Side-chain changes in a minibinder against a Psychrobacter TonB domain

A lysine stands out on one strand of this target, a positive charge in a run of mostly hydrophobic side chains. The target is a TonB C-terminal domain-containing protein from Psychrobacter, and its partner is a 75-residue minibinder. All structures and binding changes here are computed predictions, not experimental observations.

Target sequence: MTKKLLPLALLFAFMTGCQSLPQREPVIVPPKVMRSVDFTIPSRVSRRVSRGESLDLVLKLYVNKNGTVDKVSIQKSSGNRHLDRNAIIQARKMIFHAATKDSKFIESTVMLPIVYKMLRDDMPH

Starting binder: EEEYYFLTEEELEELLKEIENMEPIIKEDGSKVYELLFKVERNGKIIYLFIRIIVMPDGLLFYSGPPQPEEEENQ

Backbone model:
């Protein structure tokens, strides 16, 4: 009785028969602004902007689980260090409802665009 | 990647016209603050951006759109 070695045919099925485990994608809710800021600057700084000039920047905000801003970095500079610095200072004062992952608060990052434009005399303001 | 952050010059001109008919909050330094839902078209879809715009007495204005989360990297 030497045919007890036929279980090798079952190994072939093992390599292909493994079932995938069910996977769920997590539910991510992004952070939401709860307290905004004005991003205003002193007029001494604003007078350094030429009429008709448009300066834009993008800040990267690191929002912690409590909804406060731990860190602000420049993603895209306005080209004006005084405007950039003021925007960073103001952005640190923002308050968020923190992001959640499956209803649990998590740390997240937020991109915040800001534009400064010196209006011309013939434009409404 | 599309820049949903910023208005085009045409869109900004439309925004400035729209705020002409709005009542601002006037700050002590004379700056005017406006908040509105502003309609734009992006990639063939109409979206509403929450816009905060500030017009300073010397003509400098600034605005910010809603914060956009960055895509997180898997660890």
């Amino acid at each position: 009785m030497t045919k007890k070695l036929l279980p090798l045919a079952l190994l072939f099925a093992f390599m292909t028969g493994c079932q995938s485990l069910p996977q769920r994608e997590p539910v991510i809710v992004p952070p939401k602004v709860m307290r905004s800021v004005d991003f205003t600057i002193p007029s001494r700084v604003s007078r350094r902007v030429s009429r008709g000039e448009s300066l834009d920047l993008v800040l990267k905000l690191y929002v912690n689980k409590n909804g406060t801003v731990d860190k602000v970095s420049i993603q895209k500079s306005s080209g004006n260090r005084h405007l950039d610095r003021n925007a960073i200072i103001q952005a640190r004062k923002m308050i968020f409802h923190a992001a959640t992952k499956d209803s649990k608060f998590i740390e997240s990052t937020v991109m915040l665009p800001i534009v400064y434009k010196m209006l011309r005399d013939d434009m409404p303001h | 990647e599309e820049e949903y952050y910023f208005l085009t010059e045409e869109e900004l001109e439309e925004l400035l016209k729209e705020i002409e008919n709005m009542e601002p909050i006037i700050k002590e330094d004379g700056s005017k603050v406006y908040e509105l839902l502003f309609k734009v078209e992006r990639n063939g879809k109409i979206i509403y951006l929450f816009i905060r715009i500030i017009v300073m007495p010397d003509g400098l204005l600034f605005y910010s759109g809603p914060p956009q989360p960055e895509e997180e990297e898997n660890q």

Each candidate changes the template, meaning the best binder so far, and is compared with it.

1. Does L12I+G59R+S64V leave predicted binding better or worse than the template's? Worse. In the template, binder Leu12 rests against target Lys117, while binder Gly59 and Ser64 only graze the target strand that carries it. The candidate cannot be placed reliably on the target. An arginine may be hard to fit where glycine sat beside target Met118 and Leu119, but its effect cannot be separated from the others.

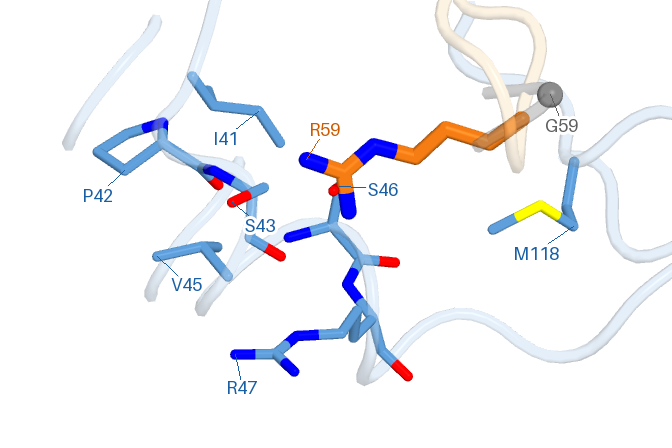
G59R overlaid on the template's pose near target Ile41, Ser46 and Met118, with the old side chain gray, the new one orange and target residues blue. Only one of the repeated predictions is pictured each time, with dashes for its possible hydrogen bonds; the text follows the consensus of the predictions, so the two can differ.

2. Is F6Y+L61G+E72T expected to keep, gain or lose binding? It is likely to lose binding. Binder Phe6, in a loop, covers target Asp56, Val58, Pro113 and Val115. Binder Leu61, on strand 4, has only a glancing contact, and Glu72 has no lasting one. No dependable complex emerges. Glycine may weaken the strand, or the added hydroxyl may suit the largely nonpolar patch poorly.

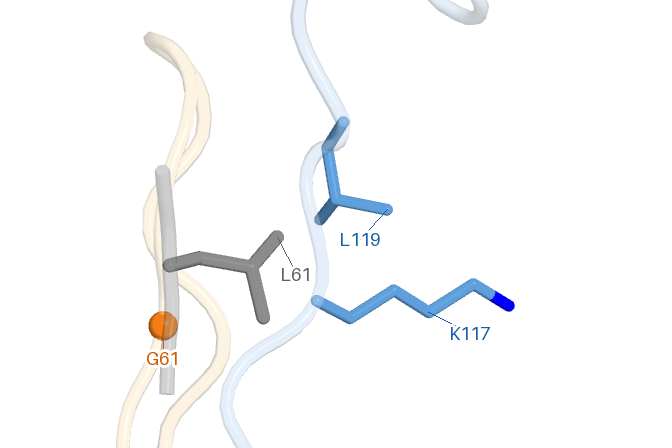
L61G beside target Lys117 and Leu119.

3. After E9D+R52E+F62A, how well is the binder predicted to bind? Far better than before, and this becomes the template. On binder helix 1, Asp9 forms a salt bridge with target Lys117 that the longer glutamate did not. On strand 3, Glu52 still touches target Ser36 but gives up arginine's packing and backbone hydrogen bond with target Val37. On strand 4, Ala62 meets target Tyr116, whereas phenylalanine lay against target Val115. Binder Glu2, Tyr4 and Pro66 now reach target Met111, Pro113 and Leu112, respectively, although binder Asp58 loses its hydrogen bond to target Ser46. Removing the ring may let the strands settle together, but no single change can take the credit.

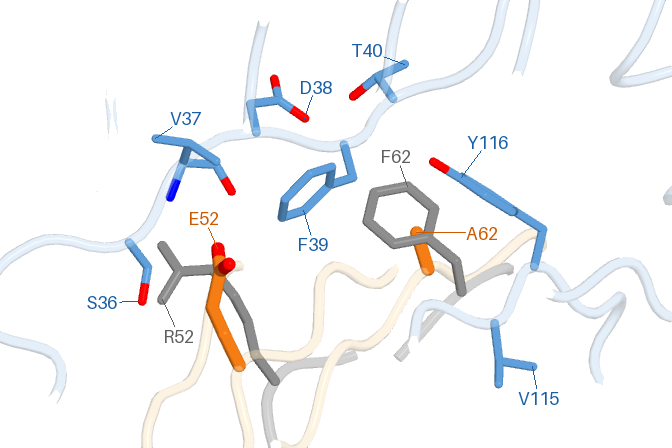
F62A and R52E with target Ser36, Val37, Asp38, Val115 and Tyr116.

4. Is E35Q+V55M+L61E expected to increase affinity? No, a large decrease is expected. Binder Leu61 now pairs its backbone with target Lys117 and lays its side chain against that lysine and target Leu119. Binder Glu35 and Val55 hardly reach the target. The candidate has no trustworthy bound arrangement. Glutamate is less hydrophobic than leucine and less suited to a strand, which may contribute.

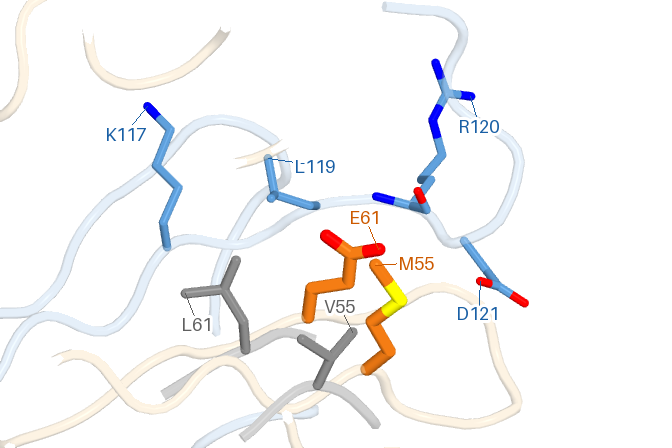
L61E and V55M near target Lys117, Leu119, Arg120 and Asp121.

5. Does L60I make modelled binding better or worse? Far worse. On binder strand 4, Leu60 nestles among target Ile41, Ser46, Val49 and Met118. Isoleucine retains only Ser46 and Val49, and the binder shifts. Its Tyr5 picks up target Pro113, but its Glu2 and Tyr4 leave target Met111, and Tyr4 also leaves target Val58. Since the two side chains are the same size, shape is the likely cause: branching next to the backbone seems to fit this pocket poorly.

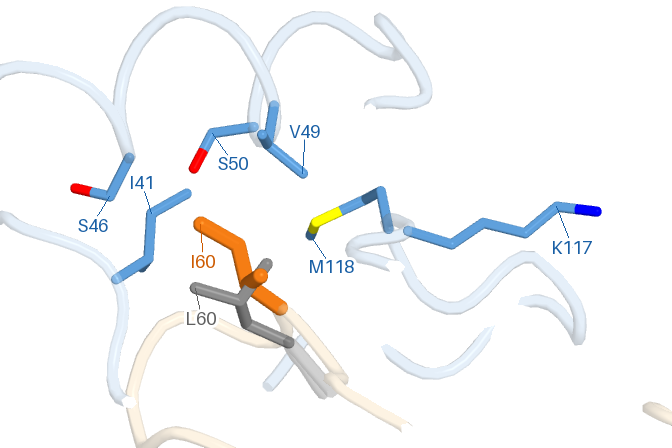
L60I among target Ile41, Ser46, Val49 and Met118.

6. Should we expect Y4E+D9E+K27D to keep, gain or lose binding? A heavy loss is predicted. Binder Tyr4 lies across target Val58, Met111 and Pro113, while binder Asp9 and Lys27 form salt bridges with target Lys117 and Asp38. The new contacts are too uncertain to read. Plausibly, glutamate is a poor cover for the nonpolar patch, and aspartate at binder position 27 repels its former partner.

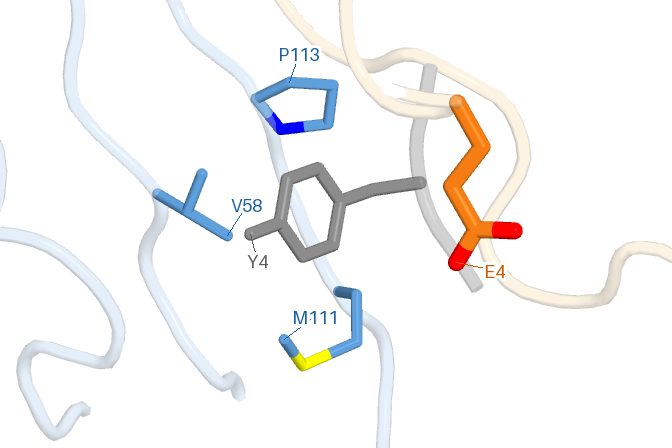
Y4E overlaid on the template's pose, with target Val58, Met111 and Pro113.

7. With M56W+L61F+A62R, how well is the binder expected to bind? Probably far less well. Binder Met56 touches target Thr40, binder Leu61 lies against target Lys117 and Leu119, and binder Ala62 faces target Tyr116. All three grow, and no convincing complex results. Crowding along the paired strands is a reasonable guess, especially where arginine replaces alanine.

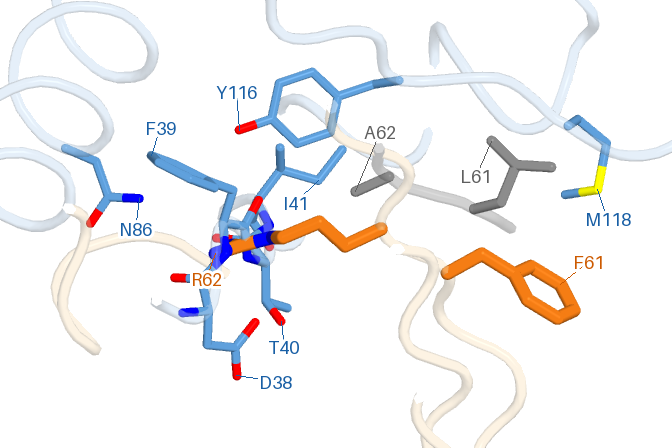
L61F and A62R overlaid on the template's pose near target Phe39, Ile41, Tyr116 and Met118.

8. Is L61I+S64A predicted to raise affinity? No, a steep drop is expected. Binder Ile61 preserves leucine's contacts, while Ala64 touches target Phe39 in place of serine's partner, target Leu112. The binder moves, gaining hydrogen bonds to target Ser46 and the backbone of Pro113, but its Glu2 and Tyr4 leave target Met111 and its Phe50 leaves target Val33. The lost packing may outweigh the new bonds.

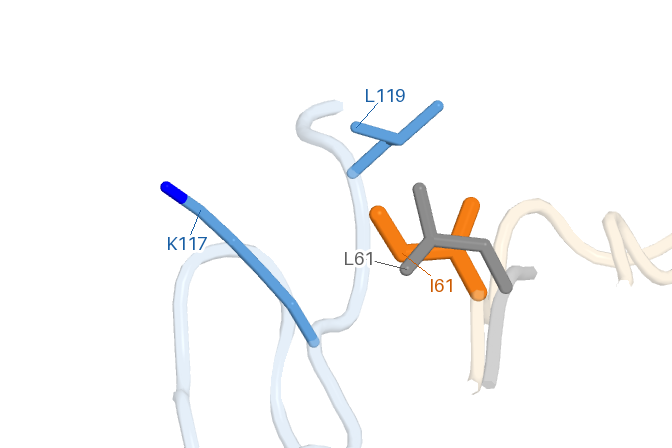
L61I beside target Lys117 and Leu119.

9. Does K27T+Y63L leave computed binding better or worse? Much worse. Binder Lys27, on strand 1, pairs with target Asp38, and binder Tyr63 holds target Val115 through both backbone hydrogen bonding and packing. Where the candidate sits is uncertain. Threonine cannot supply the positive charge, and leucine lacks tyrosine's broad ring, so either change could be responsible.

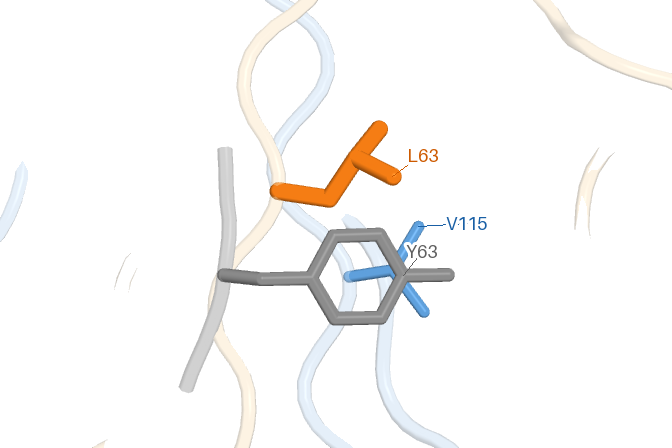
Y63L beside target Val115.

10. Is E2W+Y4F+D9E predicted to keep, gain or lose binding? It is likely to lose a great deal. Binder Glu2 and Tyr4 share target Met111, and binder Asp9 pairs with target Lys117. The candidate finds no reliable position. Tryptophan's bulk, the missing tyrosine hydroxyl or a disturbed salt bridge could each matter, and the contacts do not say which.

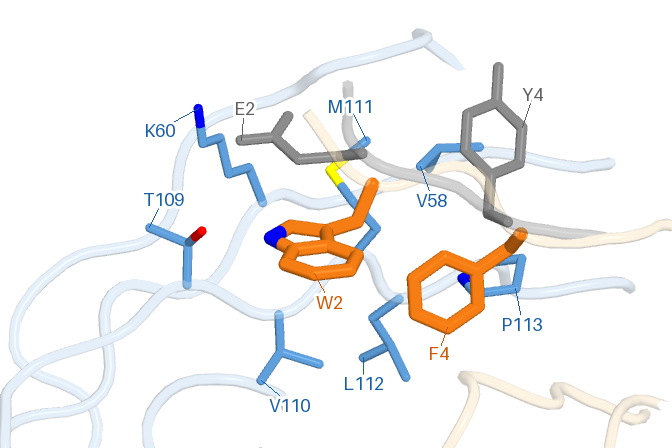
E2W and Y4F overlaid on the template's pose near target Val58, Thr109, Met111 and Pro113.

11. After E52R+P66L, how strong is predicted binding? Probably stronger than before, and both changes enter the template. Binder Pro66 touched only target Leu112, whereas leucine extends into the hydrophobic cluster of target Val33, Phe96, Val110 and Leu112. The restored binder Arg52 keeps target Ser36, regains Val37 and forms a salt bridge with Asp38. Both changes look helpful, which suggests that candidate 3 may have improved despite R52E.

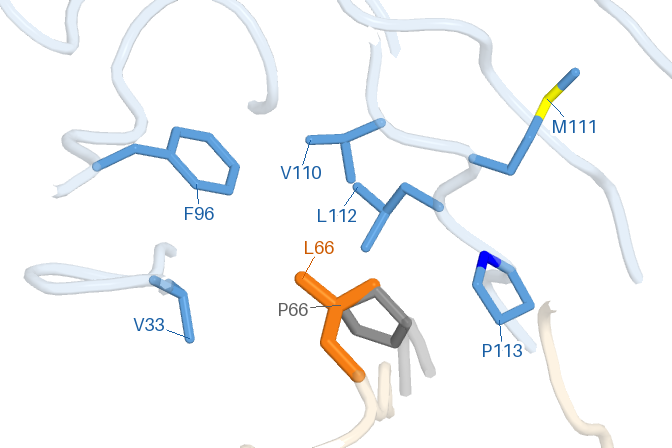
P66L with target Val33, Phe96, Val110 and Leu112.

12. Is L16D+L60D+L61H expected to increase affinity? No, a large decrease is expected. Binder Leu60 sits among target Ile41, Ser46, Tyr116, Lys117 and Met118, with binder Leu61 alongside on the paired strand. Binder Leu16 just brushes target Leu119. No dependable complex is obtained. Burying aspartate in a mostly nonpolar pocket is probably costly, though the other changes may add to the loss.

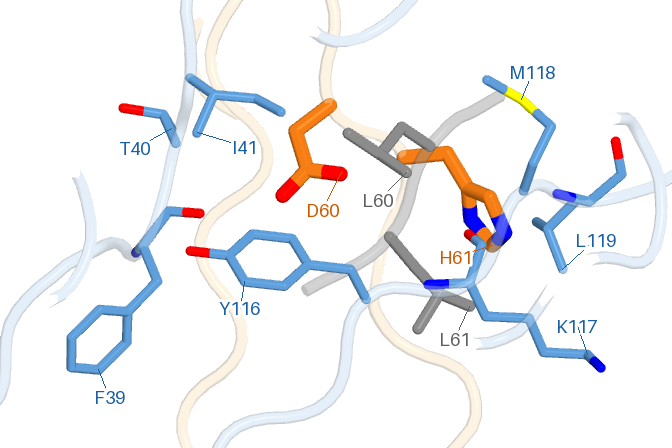
L60D and L61H overlaid on the template's pose near target Ile41, Tyr116, Lys117, Met118 and Leu119.

13. Does F6N+K27R+E71W make predicted binding better or worse? Neither; it looks about equal, and the template stays. Binder Asn6 only skims the patch that phenylalanine covered, Arg27 preserves the salt bridge with target Asp38, and Trp71 grazes target Lys32. The ring at binder position 6 may matter less than its contacts suggest, unless the other changes compensate.

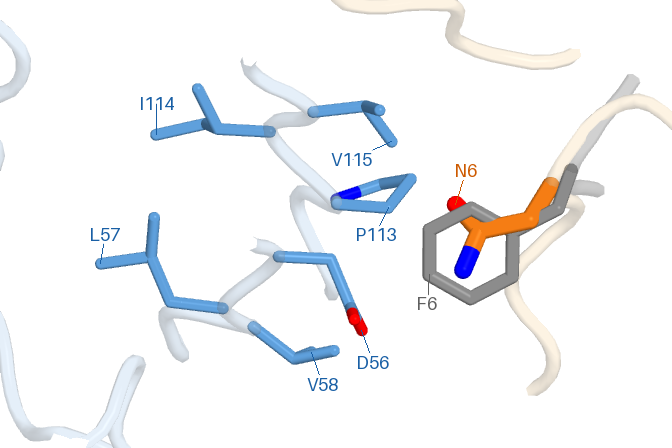
F6N near target Asp56, Val58, Pro113 and Val115.

14. Is Y63I+S64I expected to keep, gain or lose binding? It is likely to lose binding. Binder Ile63 keeps the backbone bond to target Val115 but loses tyrosine's packing there. Binder Ile64 adds target Leu112 and Ile114 to serine's contact with target Phe39, yet binder Phe50 and Leu66 both part from target Val33. Extra bulk in one place may come at the expense of neighbouring contacts.

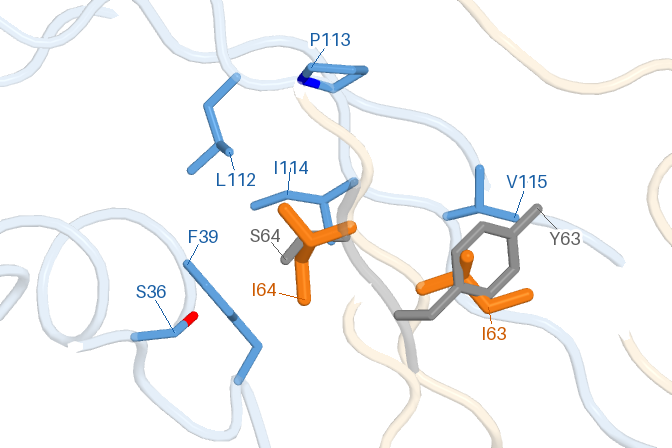
S64I and Y63I with target Phe39, Leu112, Ile114 and Val115.

15. After M56Y, how well is the binder predicted to bind? Probably better than before, and this becomes the template. On binder strand 3, methionine leaned on target Thr40. Tyrosine instead rests against target Ile41 and hydrogen-bonds to its backbone. Binder Leu16 also settles against target Leu119, while some packing elsewhere lapses. The gain belongs to this one change, plausibly because tyrosine combines a nonpolar ring with a polar tip.

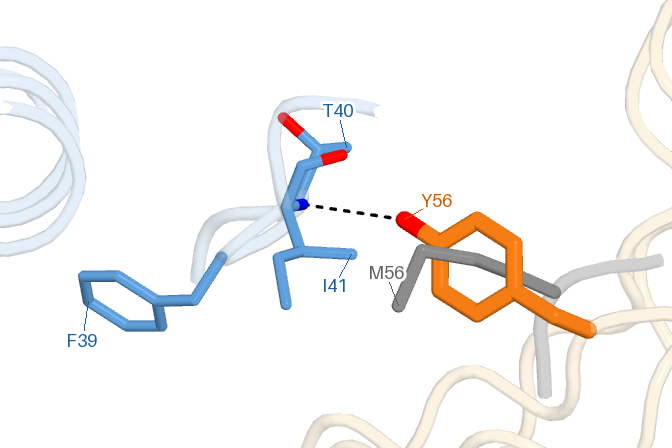
M56Y beside target Phe39, Thr40 and Ile41.

16. Is D9E+Y56N predicted to raise affinity? No, a decrease is expected. Neither new side chain holds a steady contact, so the salt bridge to target Lys117 and tyrosine's hold on target Ile41 both disappear. Binder Asp58 also loses its hydrogen bond to target Arg51. Asparagine is probably too short, and glutamate seems to position its charge less well than aspartate.

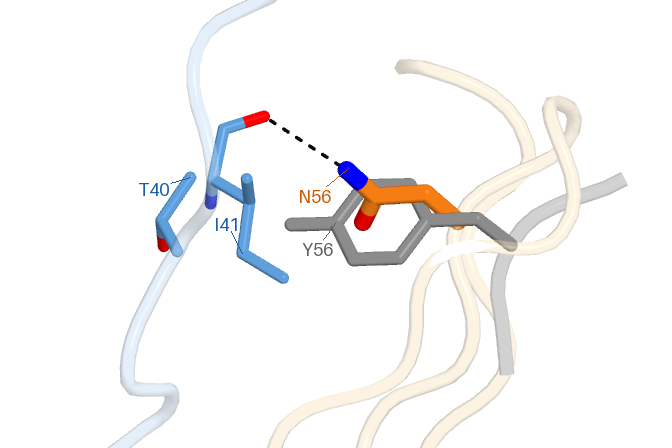
Y56N beside target Thr40 and Ile41.

17. Does L16I+Y56D leave modelled binding better or worse? Worse. Binder Ile16 keeps target Leu119 and adds Pro124, but aspartate at binder position 56 loses touch with target Ile41. Binder Ile54 and Asp58 also release target Thr40 and Arg51. As with asparagine, a short polar side chain seems unable to stand in for tyrosine.

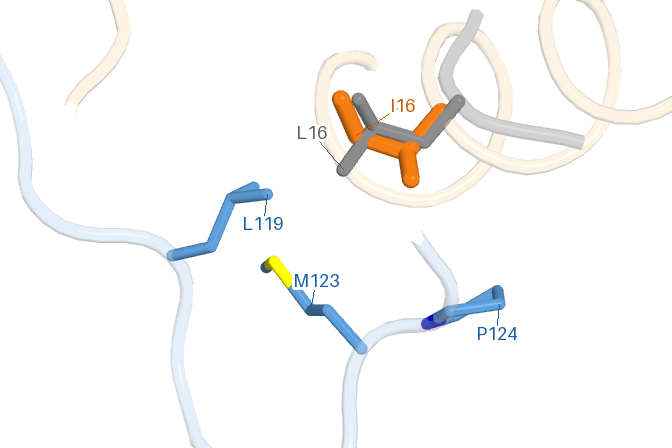
L16I near target Leu119, Met123 and Pro124.

18. Should we expect I54F+L61E to keep, gain or lose binding? A large loss is predicted. Binder Phe54 touches target Asp38 and Thr40 as isoleucine did. Binder Glu61 keeps leucine's contacts and adds packing against target Lys117, without a salt bridge. Nearby, binder Leu60 loses target Met118, and binder Asp58 loses target Arg51. These modest differences do not readily explain so large a drop.

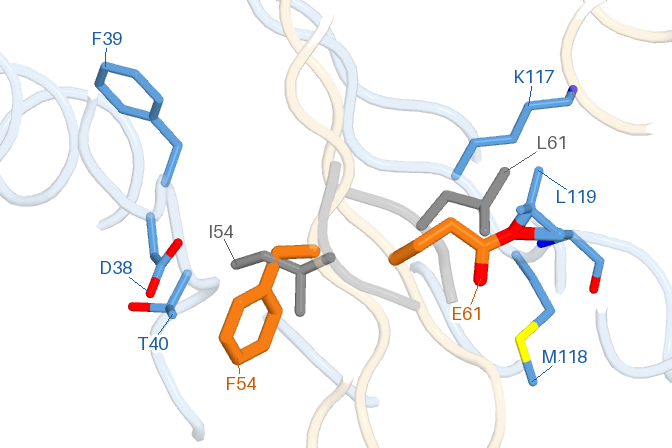
L61E and I54F with target Asp38, Thr40, Lys117 and Leu119.

The best design is candidate 15, predicted to bind far better than the start. It carries E9D+M56Y+F62A+P66L, with binder position 52 back at arginine.

Final binder: EEEYYFLTDEELEELLKEIENMEPIIKEDGSKVYELLFKVERNGKIIYLFIRIIVYPDGLLAYSGLPQPEEEENQ

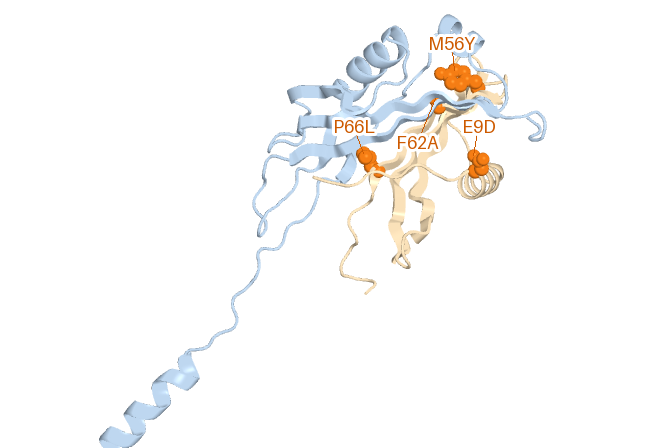
The whole final complex, with the target pale blue, the binder pale orange and side chains that differ from the start as orange spheres.

The predictions favor a binder whose strand 4 pairs with the target's backbone, through binder Gly59, Leu61 and Tyr63 opposite target Leu119, Lys117 and Val115. Along that strand they favor leucine at 60 for the pocket by target Ile41 and Met118, a small residue at 62 facing target Tyr116, and leucine at 66 for the cluster around target Phe96. On the flanks they favor binder Tyr56 against target Ile41, binder Tyr4 over target Met111 and Pro113, binder Asp9 beside target Lys117, and positive side chains at binder positions 27 and 52 around target Asp38.

The predictions disfavor isoleucine or a charge at binder position 60, bulk at 62, short polar residues at 56, and the replacements tried for Leu61 and Tyr63. Only L60I and M56Y are tested alone, so the other preferences are inferred from combined changes. Even swaps that look conservative can shift the whole binder, and added contacts do not by themselves mean stronger predicted binding.